# Fitting a minibinder to a turbot lectin

The surface this binder covers on a lectin from turbot (Scophthalmus maximus) centres on a helix bearing both greasy and polar side chains, with loops and a strand nearby. The binder is a helical miniprotein of 66 residues.

Target sequence: MLTATLLVCAFAALTGADDLNNSSAINNTVFNVALSCPVDWKLFGDHCFHLVSRQMTWVDAQKNCETLDANLASIQSIEEQMFVKSFIQLHAGENEEVWIGGSDCQQEFVFFWIDGASFKFTNWCPKEPDNSGKNQHCIQFNYGAEGCWDDVGCSSSRPSVCRKASH

Starting binder: QRFKKFSKQELEFFLFLAMDEAAEHVENGEDEKAKKQADKLVKFLRRQGNDELAEELREFVEELLQ

Modelled complex:
Amino acid sequence: MLTATLLVCAFAALTGADDLNNSSAINNTVFNVALSCPVDWKLFGDHCFHLVSRQMTWVDAQKNCETLDANLASIQSIEEQMFVKSFIQLHAGENEEVWIGGSDCQQEFVFFWIDGASFKFTNWCPKEPDNSGKNQHCIQFNYGAEGCWDDVGCSSSRPSVCRKASH
Amino acid sequence: QRFKKFSKQELEFFLFLAMDEAAEHVENGEDEKAKKQADKLVKFLRRQGNDELAEELREFVEELLQ
Repeated sequence: MLTATLLVCAFAALTGADDLNNSSAINNTVFNVALSCPVDWKLFGDHCFHLVSRQMTWVDAQKNCETLDANLASIQSIEEQMFVKSFIQLHAGENEEVWIGGSDCQQEFVFFWIDGASFKFTNWCPKEPDNSGKNQHCIQFNYGAEGCWDDVGCSSSRPSVCRKASH
Repeated sequence: QRFKKFSKQELEFFLFLAMDEAAEHVENGEDEKAKKQADKLVKFLRRQGNDELAEELREFVEELLQ
């Protein structure tokens, strides 16, 4: 409680606190104190996030998240995009792209989030998705390119972000 | 590359997350983890060209460790 208050005050003093996106993101982190996550999971909004550093294919990464009662992460807003970018920077290994939960495996260019969230917010890299190899159906978070998304081959091995509802 | 440019807004949010994690480590009695993480994140902020935010993180963590 006191630590959270100190963080908000220090951050507001440093930043000038009129940025709506930063204010919303901080509120999702600080003022959700009634919500909780398991150890090694980070709360953002009403969901918990976890980075899995072990490299796996997209399918194996999703199955691994399921063993943790989670899915590969959807990203549903600019605030969530900003959080995931910073979260990956804090926790991921060197220069690795990271699996997130989007796929168009059922029908090309019709993307779904595996967790069932509506696929409305996007942050594609320039000229993506292009499906250059005809089998690029899985979405990676592009760590080396400002956190924009690419569609890539699902059999590549990458770290992943799991997301689940908080308690 | 790990050192690609973050916008000013992204660096400010990154600082907030870094401070929050440092505070969590200290609350859990993991002072050396907090210090080691802070040192790495201060270097990241300086490489992004933001010595001011880097100094704020460094000072925040030093105050936590008193």

All structures and binding changes here are computed predictions, not laboratory observations. Each candidate adds mutations to the reference, the best binder so far, and they carry forward only if it ranks higher.

## F16Y/L17F

Binder Phe16 rests against target Leu7, Phe11, Ile26, Thr29 and Val30, and Leu17 against target Phe83, Ser86 and Leu90. Does F16Y/L17F make a better binder?

Result: No, it is predicted to be far poorer. No reliable bound structure emerges. An added hydroxyl or a bulkier ring may fit these mostly greasy surfaces badly.

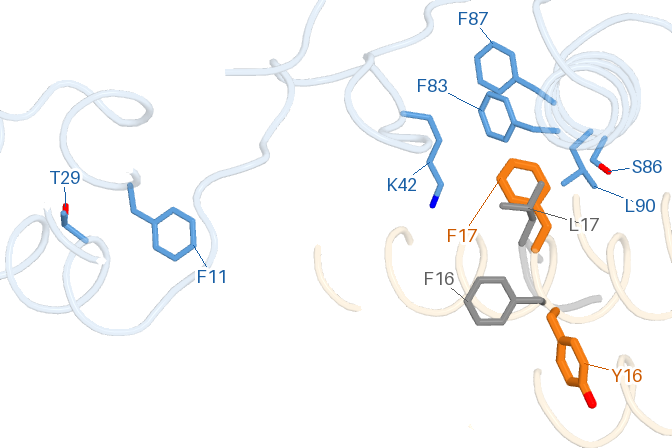
F16Y and L17F near target Phe11, Phe83 and Leu90, with old side chains gray, new ones orange and target residues blue. Here and below, any dashes link polar atoms that lie close in one sampled model; a bond that most other predictions lack is treated as absent in the text.

## R2V/F13M/F14N/E56W

Binder Phe13 touches target Ala25, Met82, Phe83 and Ser86, while Phe14 covers Ser86, Gln89 and Leu90. Binder Arg2 grazes target loops, and Glu56 meets target Leu14. How should this candidate rank?

Result: Far below the reference in predicted binding. Its placement is uncertain, perhaps because replacing both rings removes too much hydrophobic surface.

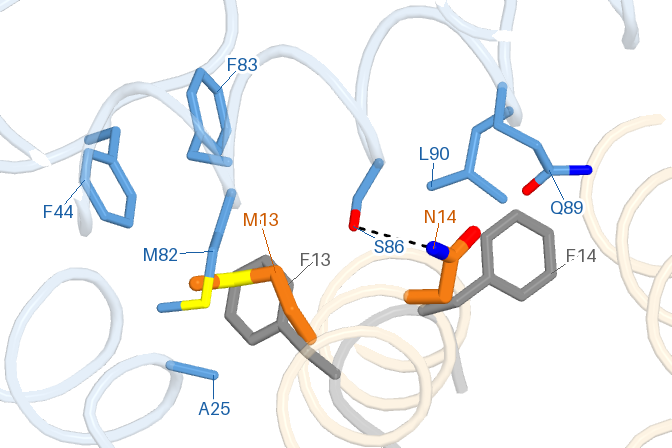
F13M and F14N beside target Met82, Phe83 and Leu90.

## R2N/K4H/F13Q/A23Y

Binder Arg2 and Lys4 lie by target Tyr143, Phe13 covers target Met82 and Phe83, and Ala23 brushes target Thr3. Do these mutations affect binding at all?

Result: Yes, they greatly weaken it in the prediction. No clear complex forms. Polar glutamine plausibly suits the greasy patch poorly.

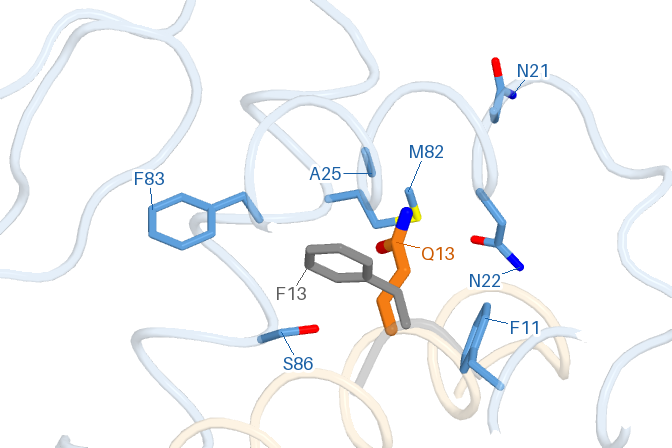
F13Q overlaid on the earlier pose, near target Met82 and Phe83.

## R2Y/K4Y/F14V/L17H

Binder Arg2 and Lys4 border target Tyr143, while Phe14 and Leu17 share target Ser86 and Leu90. Would these replacements help or hurt?

Result: Hurt, by a large computed margin. The binder finds no dependable position. Burying polar histidine could be costly, though its effect is not isolated.

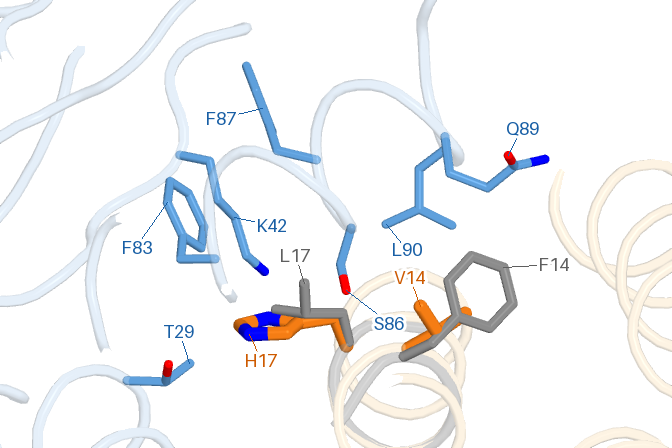
L17H and F14V overlaid on the earlier pose, near target Phe83, Ser86 and Leu90.

## Q1N/F14V/E21D

Binder Gln1 skims target loops, Phe14 covers target Ser86, Gln89 and Leu90, and Glu21 hydrogen-bonds to target His91. Would Q1N/F14V/E21D be a step backward?

Result: No, a large predicted step forward, and the new reference. Binder Val14 still touches target Ser86 and Leu90. The shorter Asp21 keeps its hydrogen bond and adds a salt bridge to target Lys42. Binder Lys4 gains hydrogen bonds to the target backbone at Asn142 and Gly144, although bonds to target Asp19 and Asn22 disappear. Smaller side chains may let the helix settle more favorably.

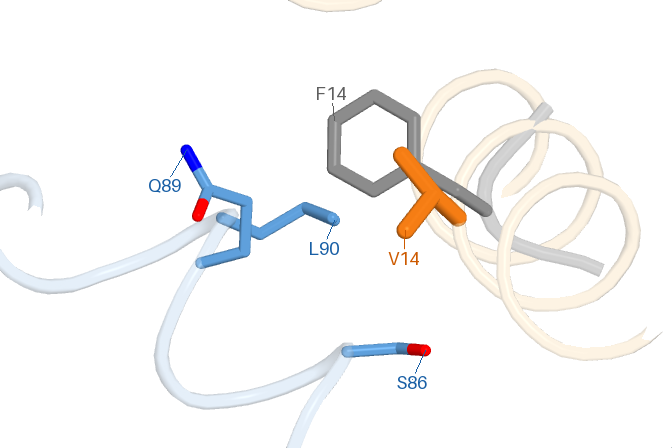
F14V beside target Ser86, Gln89 and Leu90.

## K4F/K5W/E12I/L53Y

Binder Lys4 hydrogen-bonds to target Asn142 and Gly144, and Lys5's backbone to target Lys85 and Ala145. Binder Glu12 touches target Phe11 and Thr15; Leu53 has no steady partner. Is this version a better binder?

Result: No, it is modelled as poorer. Those hydrogen bonds vanish, which probably outweighs the new contact between binder Tyr53 and target Leu14.

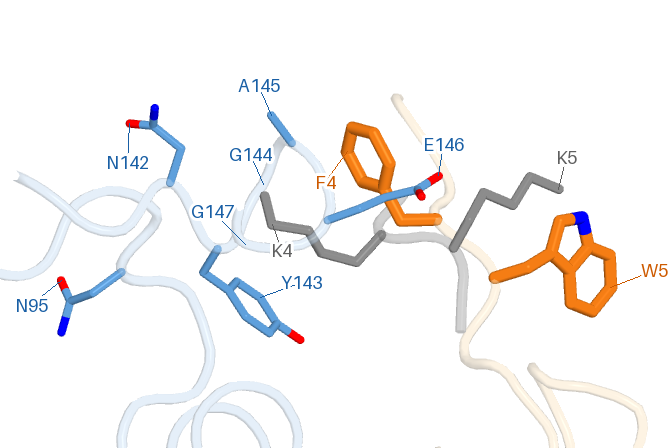
K4F and K5W beside target Asn142, Gly144 and Ala145.

## F6V/L17F

Binder Phe6 leans on target Lys85 and Gln89, and Leu17 on target Lys42, Phe83, Ser86 and Leu90. Where does F6V/L17F rank?

Result: Far below the reference, computationally, with no convincing bound arrangement. Both candidates carrying L17F fare badly, suggesting crowding, although each includes another mutation.

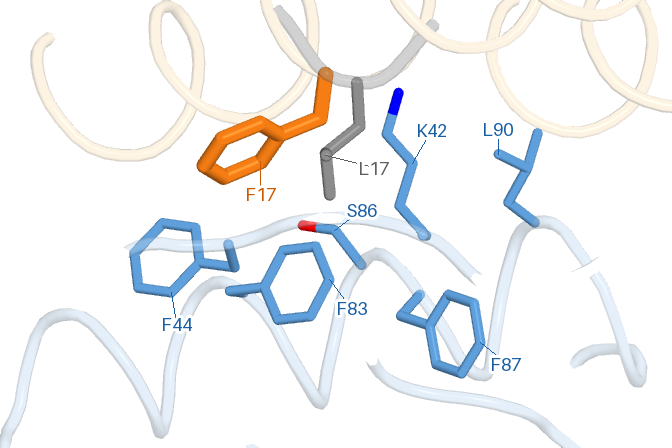
L17F among target Lys42, Phe83, Phe87 and Leu90.

## K5E/E10V/A18L

Binder Glu10 forms a salt bridge with target Lys85, which also bonds to the backbone of binder Lys5. Binder Ala18 grazes target Leu90. Does K5E/E10V/A18L change binding?

Result: Yes, predicted binding weakens sharply. The complex is unresolved, but valine cannot form a salt bridge, a likely contributor.

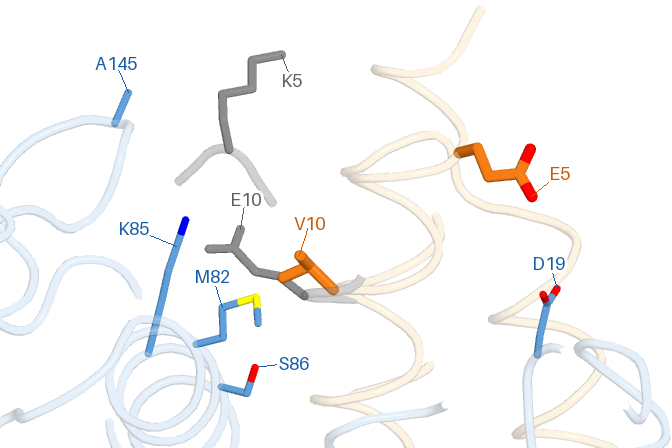
E10V and K5E overlaid on the earlier pose, near target Met82, Lys85 and Ala145.

## F13I/N28A

Binder Phe13 contacts target Ser24, Ala25, Phe44, Met82 and Phe83; binder Asn28 has no lasting contact. Would F13I/N28A help or hurt?

Result: Help, according to the prediction, and both carry forward. Binder Ile13 sits on target Met82, Phe83 and Ser86, while Leu17 trades target Leu90 for Phe87. A compact hydrophobic residue may fit this helix better, though N28A could contribute by stabilizing the binder's own helix.

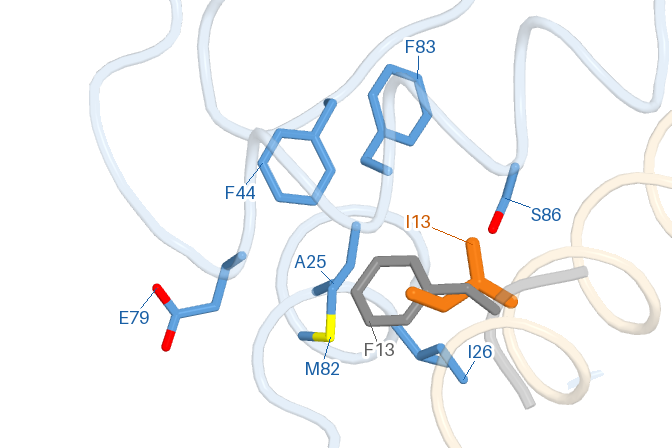
F13I beside target Met82, Phe83 and Ser86.

## R2K/L17I/D20I

Binder Arg2 brushes target Asn95, Leu17 touches target Phe83, Ser86 and Phe87, and Asp20 pairs with target Lys42. Would this candidate be a step backward?

Result: Yes, modelled binding worsens greatly. The binder shifts, and although Ile17 adds target Lys42 and Leu90, Ile20 loses the salt bridge. The shift and lost charge may matter together.

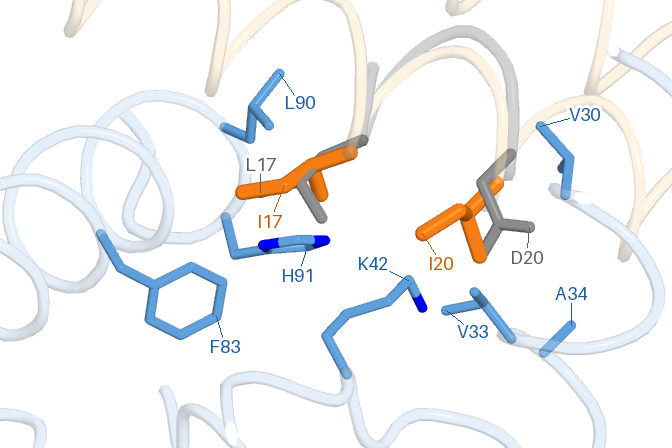
L17I and D20I near target Val30, Lys42 and Leu90.

## F16A/D20I/A23V/E27Q

Binder Phe16 and Asp20 touch target Leu7, with Asp20 also bridging to target Lys42. Binder Ala23 meets target Thr3; Glu27 lacks a steady partner. Is this a better binder?

Result: No, the two are predicted to be on par. Binder Ala16 reaches target Phe11, while Ile20 and Val23 meet target Leu7. Here the ring and salt bridge appear dispensable, possibly offset by greasy contacts.

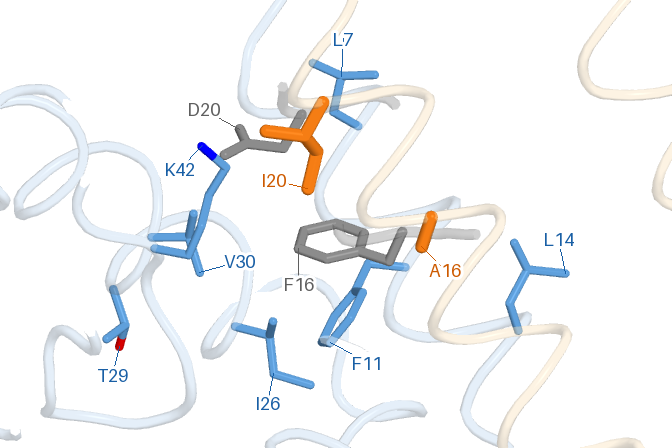
F16A and D20I near target Leu7, Phe11 and Lys42.

## K4T/F6Y/M19W/A23D

Binder Lys4 bonds to target Asn142 and Gly144, and Phe6 lies on target Lys85 and Gln89. Binder Met19 and Ala23 meet target Leu7 and Thr3, respectively. How does this candidate rank?

Result: Far below the reference in the calculation. The binder moves, and Tyr6 gains a hydrogen bond to target Gln89. Losing the bonds from binder positions 4 and 5 probably costs more.

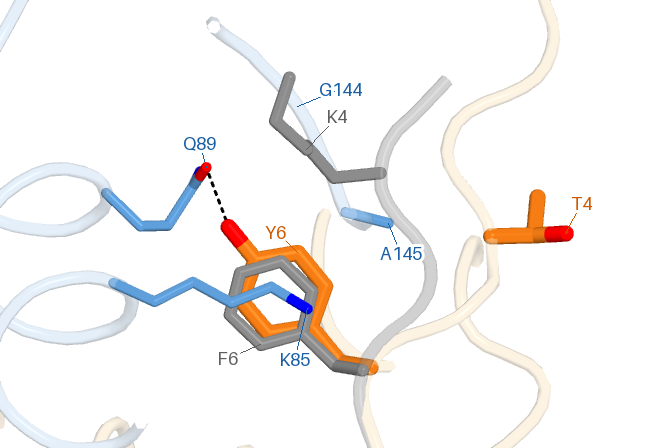
K4T and F6Y near target Lys85, Gln89 and Gly144, with the old binder overlaid on the new pose.

## K8N/I13D/F44T/E56I

Binder Ile13 covers target Met82 and Phe83, Phe44 meets target Gln89, Glu56 grazes target Leu14, and Lys8 has no stable contact. Do these mutations alter binding?

Result: Yes, it is expected to weaken severely. No trustworthy complex emerges. Aspartate would put charge against a hydrophobic patch, a likely penalty.

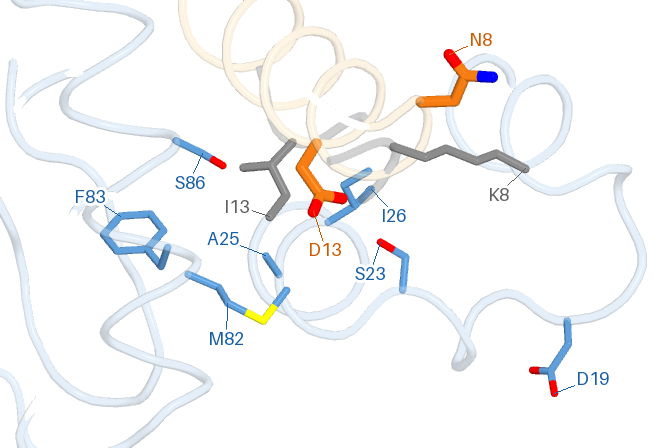
I13D and K8N near target Asp19, Met82 and Phe83.

## I13L/V14L

Binder Ile13 touches target Met82, Phe83 and Ser86, and Val14 touches that same serine. Would two leucines help or hurt?

Result: Neither, really, in predicted binding. Binder Leu13 loses target Ser86, while Leu14 adds target Gln89 and Leu90. Both positions seem to tolerate some variation in aliphatic shape.

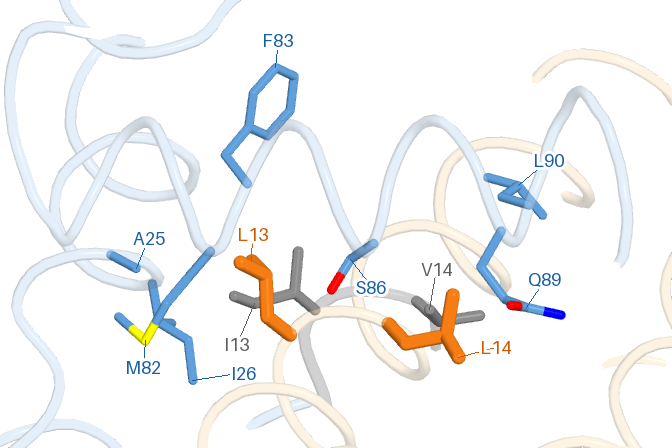
I13L and V14L along target Met82, Ser86 and Leu90.

## E10D/F16Q/D21Q/F44D

Binder Glu10 pairs with target Lys85, Phe16 touches target Leu7, Asp21 now only grazes target Lys42, and Phe44 meets target Gln89. Is replacing them a step backward?

Result: Yes, computed binding is far worse, with no settled placement. The shorter Asp10 might struggle to reach its partner, but the other mutations confound that explanation.

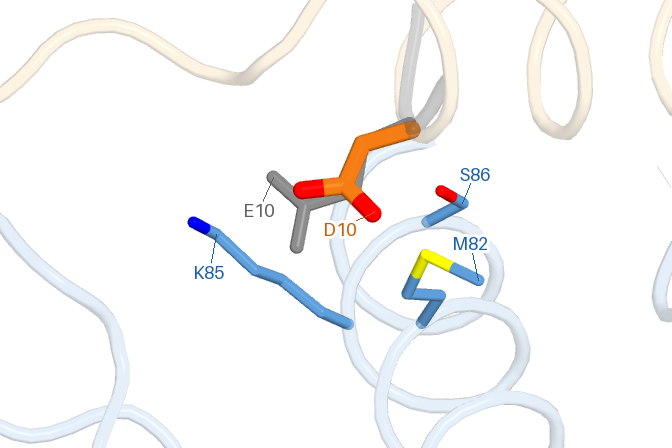
E10D overlaid on the earlier pose, beside target Met82, Lys85 and Ser86.

## L17I/Q37Y/L41V/V42Q

Binder Leu17 contacts target Phe83, Ser86 and Phe87, and Leu41 contacts target Leu90. Binder Gln37 and Val42 have no consistent partners. Is this version a better binder?

Result: Yes, it is predicted to be better and becomes the reference. Binder Ile17, Val14 and Val41 all touch target Leu90, Tyr37 brushes it, and Asp21 regains its bond to target His91. Fuller packing around that leucine may explain the joint gain.

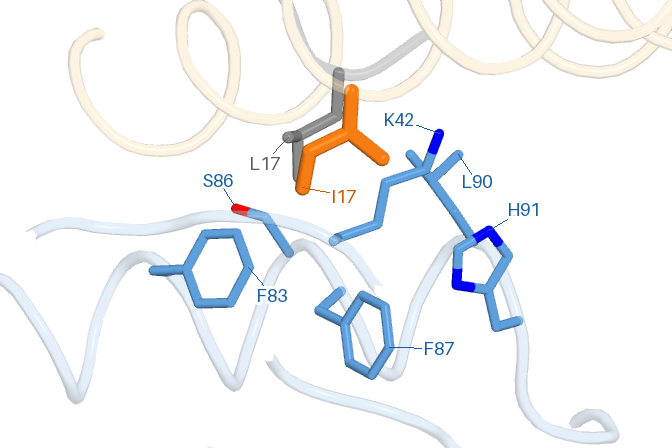
L17I among target Phe83, Phe87 and Leu90.

## F6H/D20Y/F60L/E63W

Binder Phe6 rests on target Lys85 and Gln89, and Asp20 pairs with target Lys42. Binder Phe60 and Glu63 make no persistent contact. Where does this candidate rank?

Result: Far below the reference in predicted binding. With no reliable structure, contacts cannot explain the drop, though a more polar ring at 6 or extra bulk at 20 may contribute.

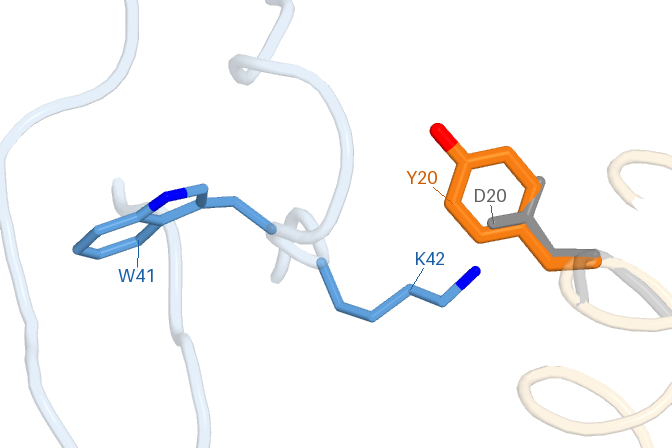
D20Y overlaid on the earlier pose, near target Trp41 and Lys42.

## What this target wants

The best design carries Q1N/F13I/V42Q together with F14V/L17I/E21D/N28A/Q37Y/L41V and is predicted to bind far better than the start.

Final binder: NRFKKFSKQELEIVLFIAMDDAAEHVEAGEDEKAKKYADKVQKFLRRQGNDELAEELREFVEELLQ

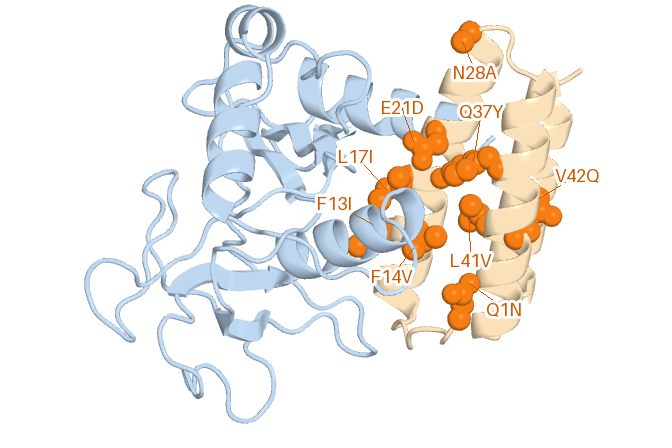
The final complex, with the target pale blue, the binder pale orange and side chains that differ from the start as orange spheres.

The predictions favor compact aliphatic side chains at binder positions 13, 14 and 17, covering target Met82, Phe83, Ser86, Phe87 and Leu90. Binder Phe6, Val41 and Phe44 extend that packing.

Around this core, they favor binder Lys4 bonding to the target's loop backbone, Glu10 pairing with target Lys85, and acidic side chains facing target Lys42. Binder Asp20, Asp21 and Glu24 all reach that lysine in the final model, although Asp20 is replaceable in one combination.

They disfavor candidates with polar or charged residues in the core, an aromatic ring at 17, or replacements at 4, 6 and 10. Because every candidate combines mutations, these preferences remain inferences about individual positions.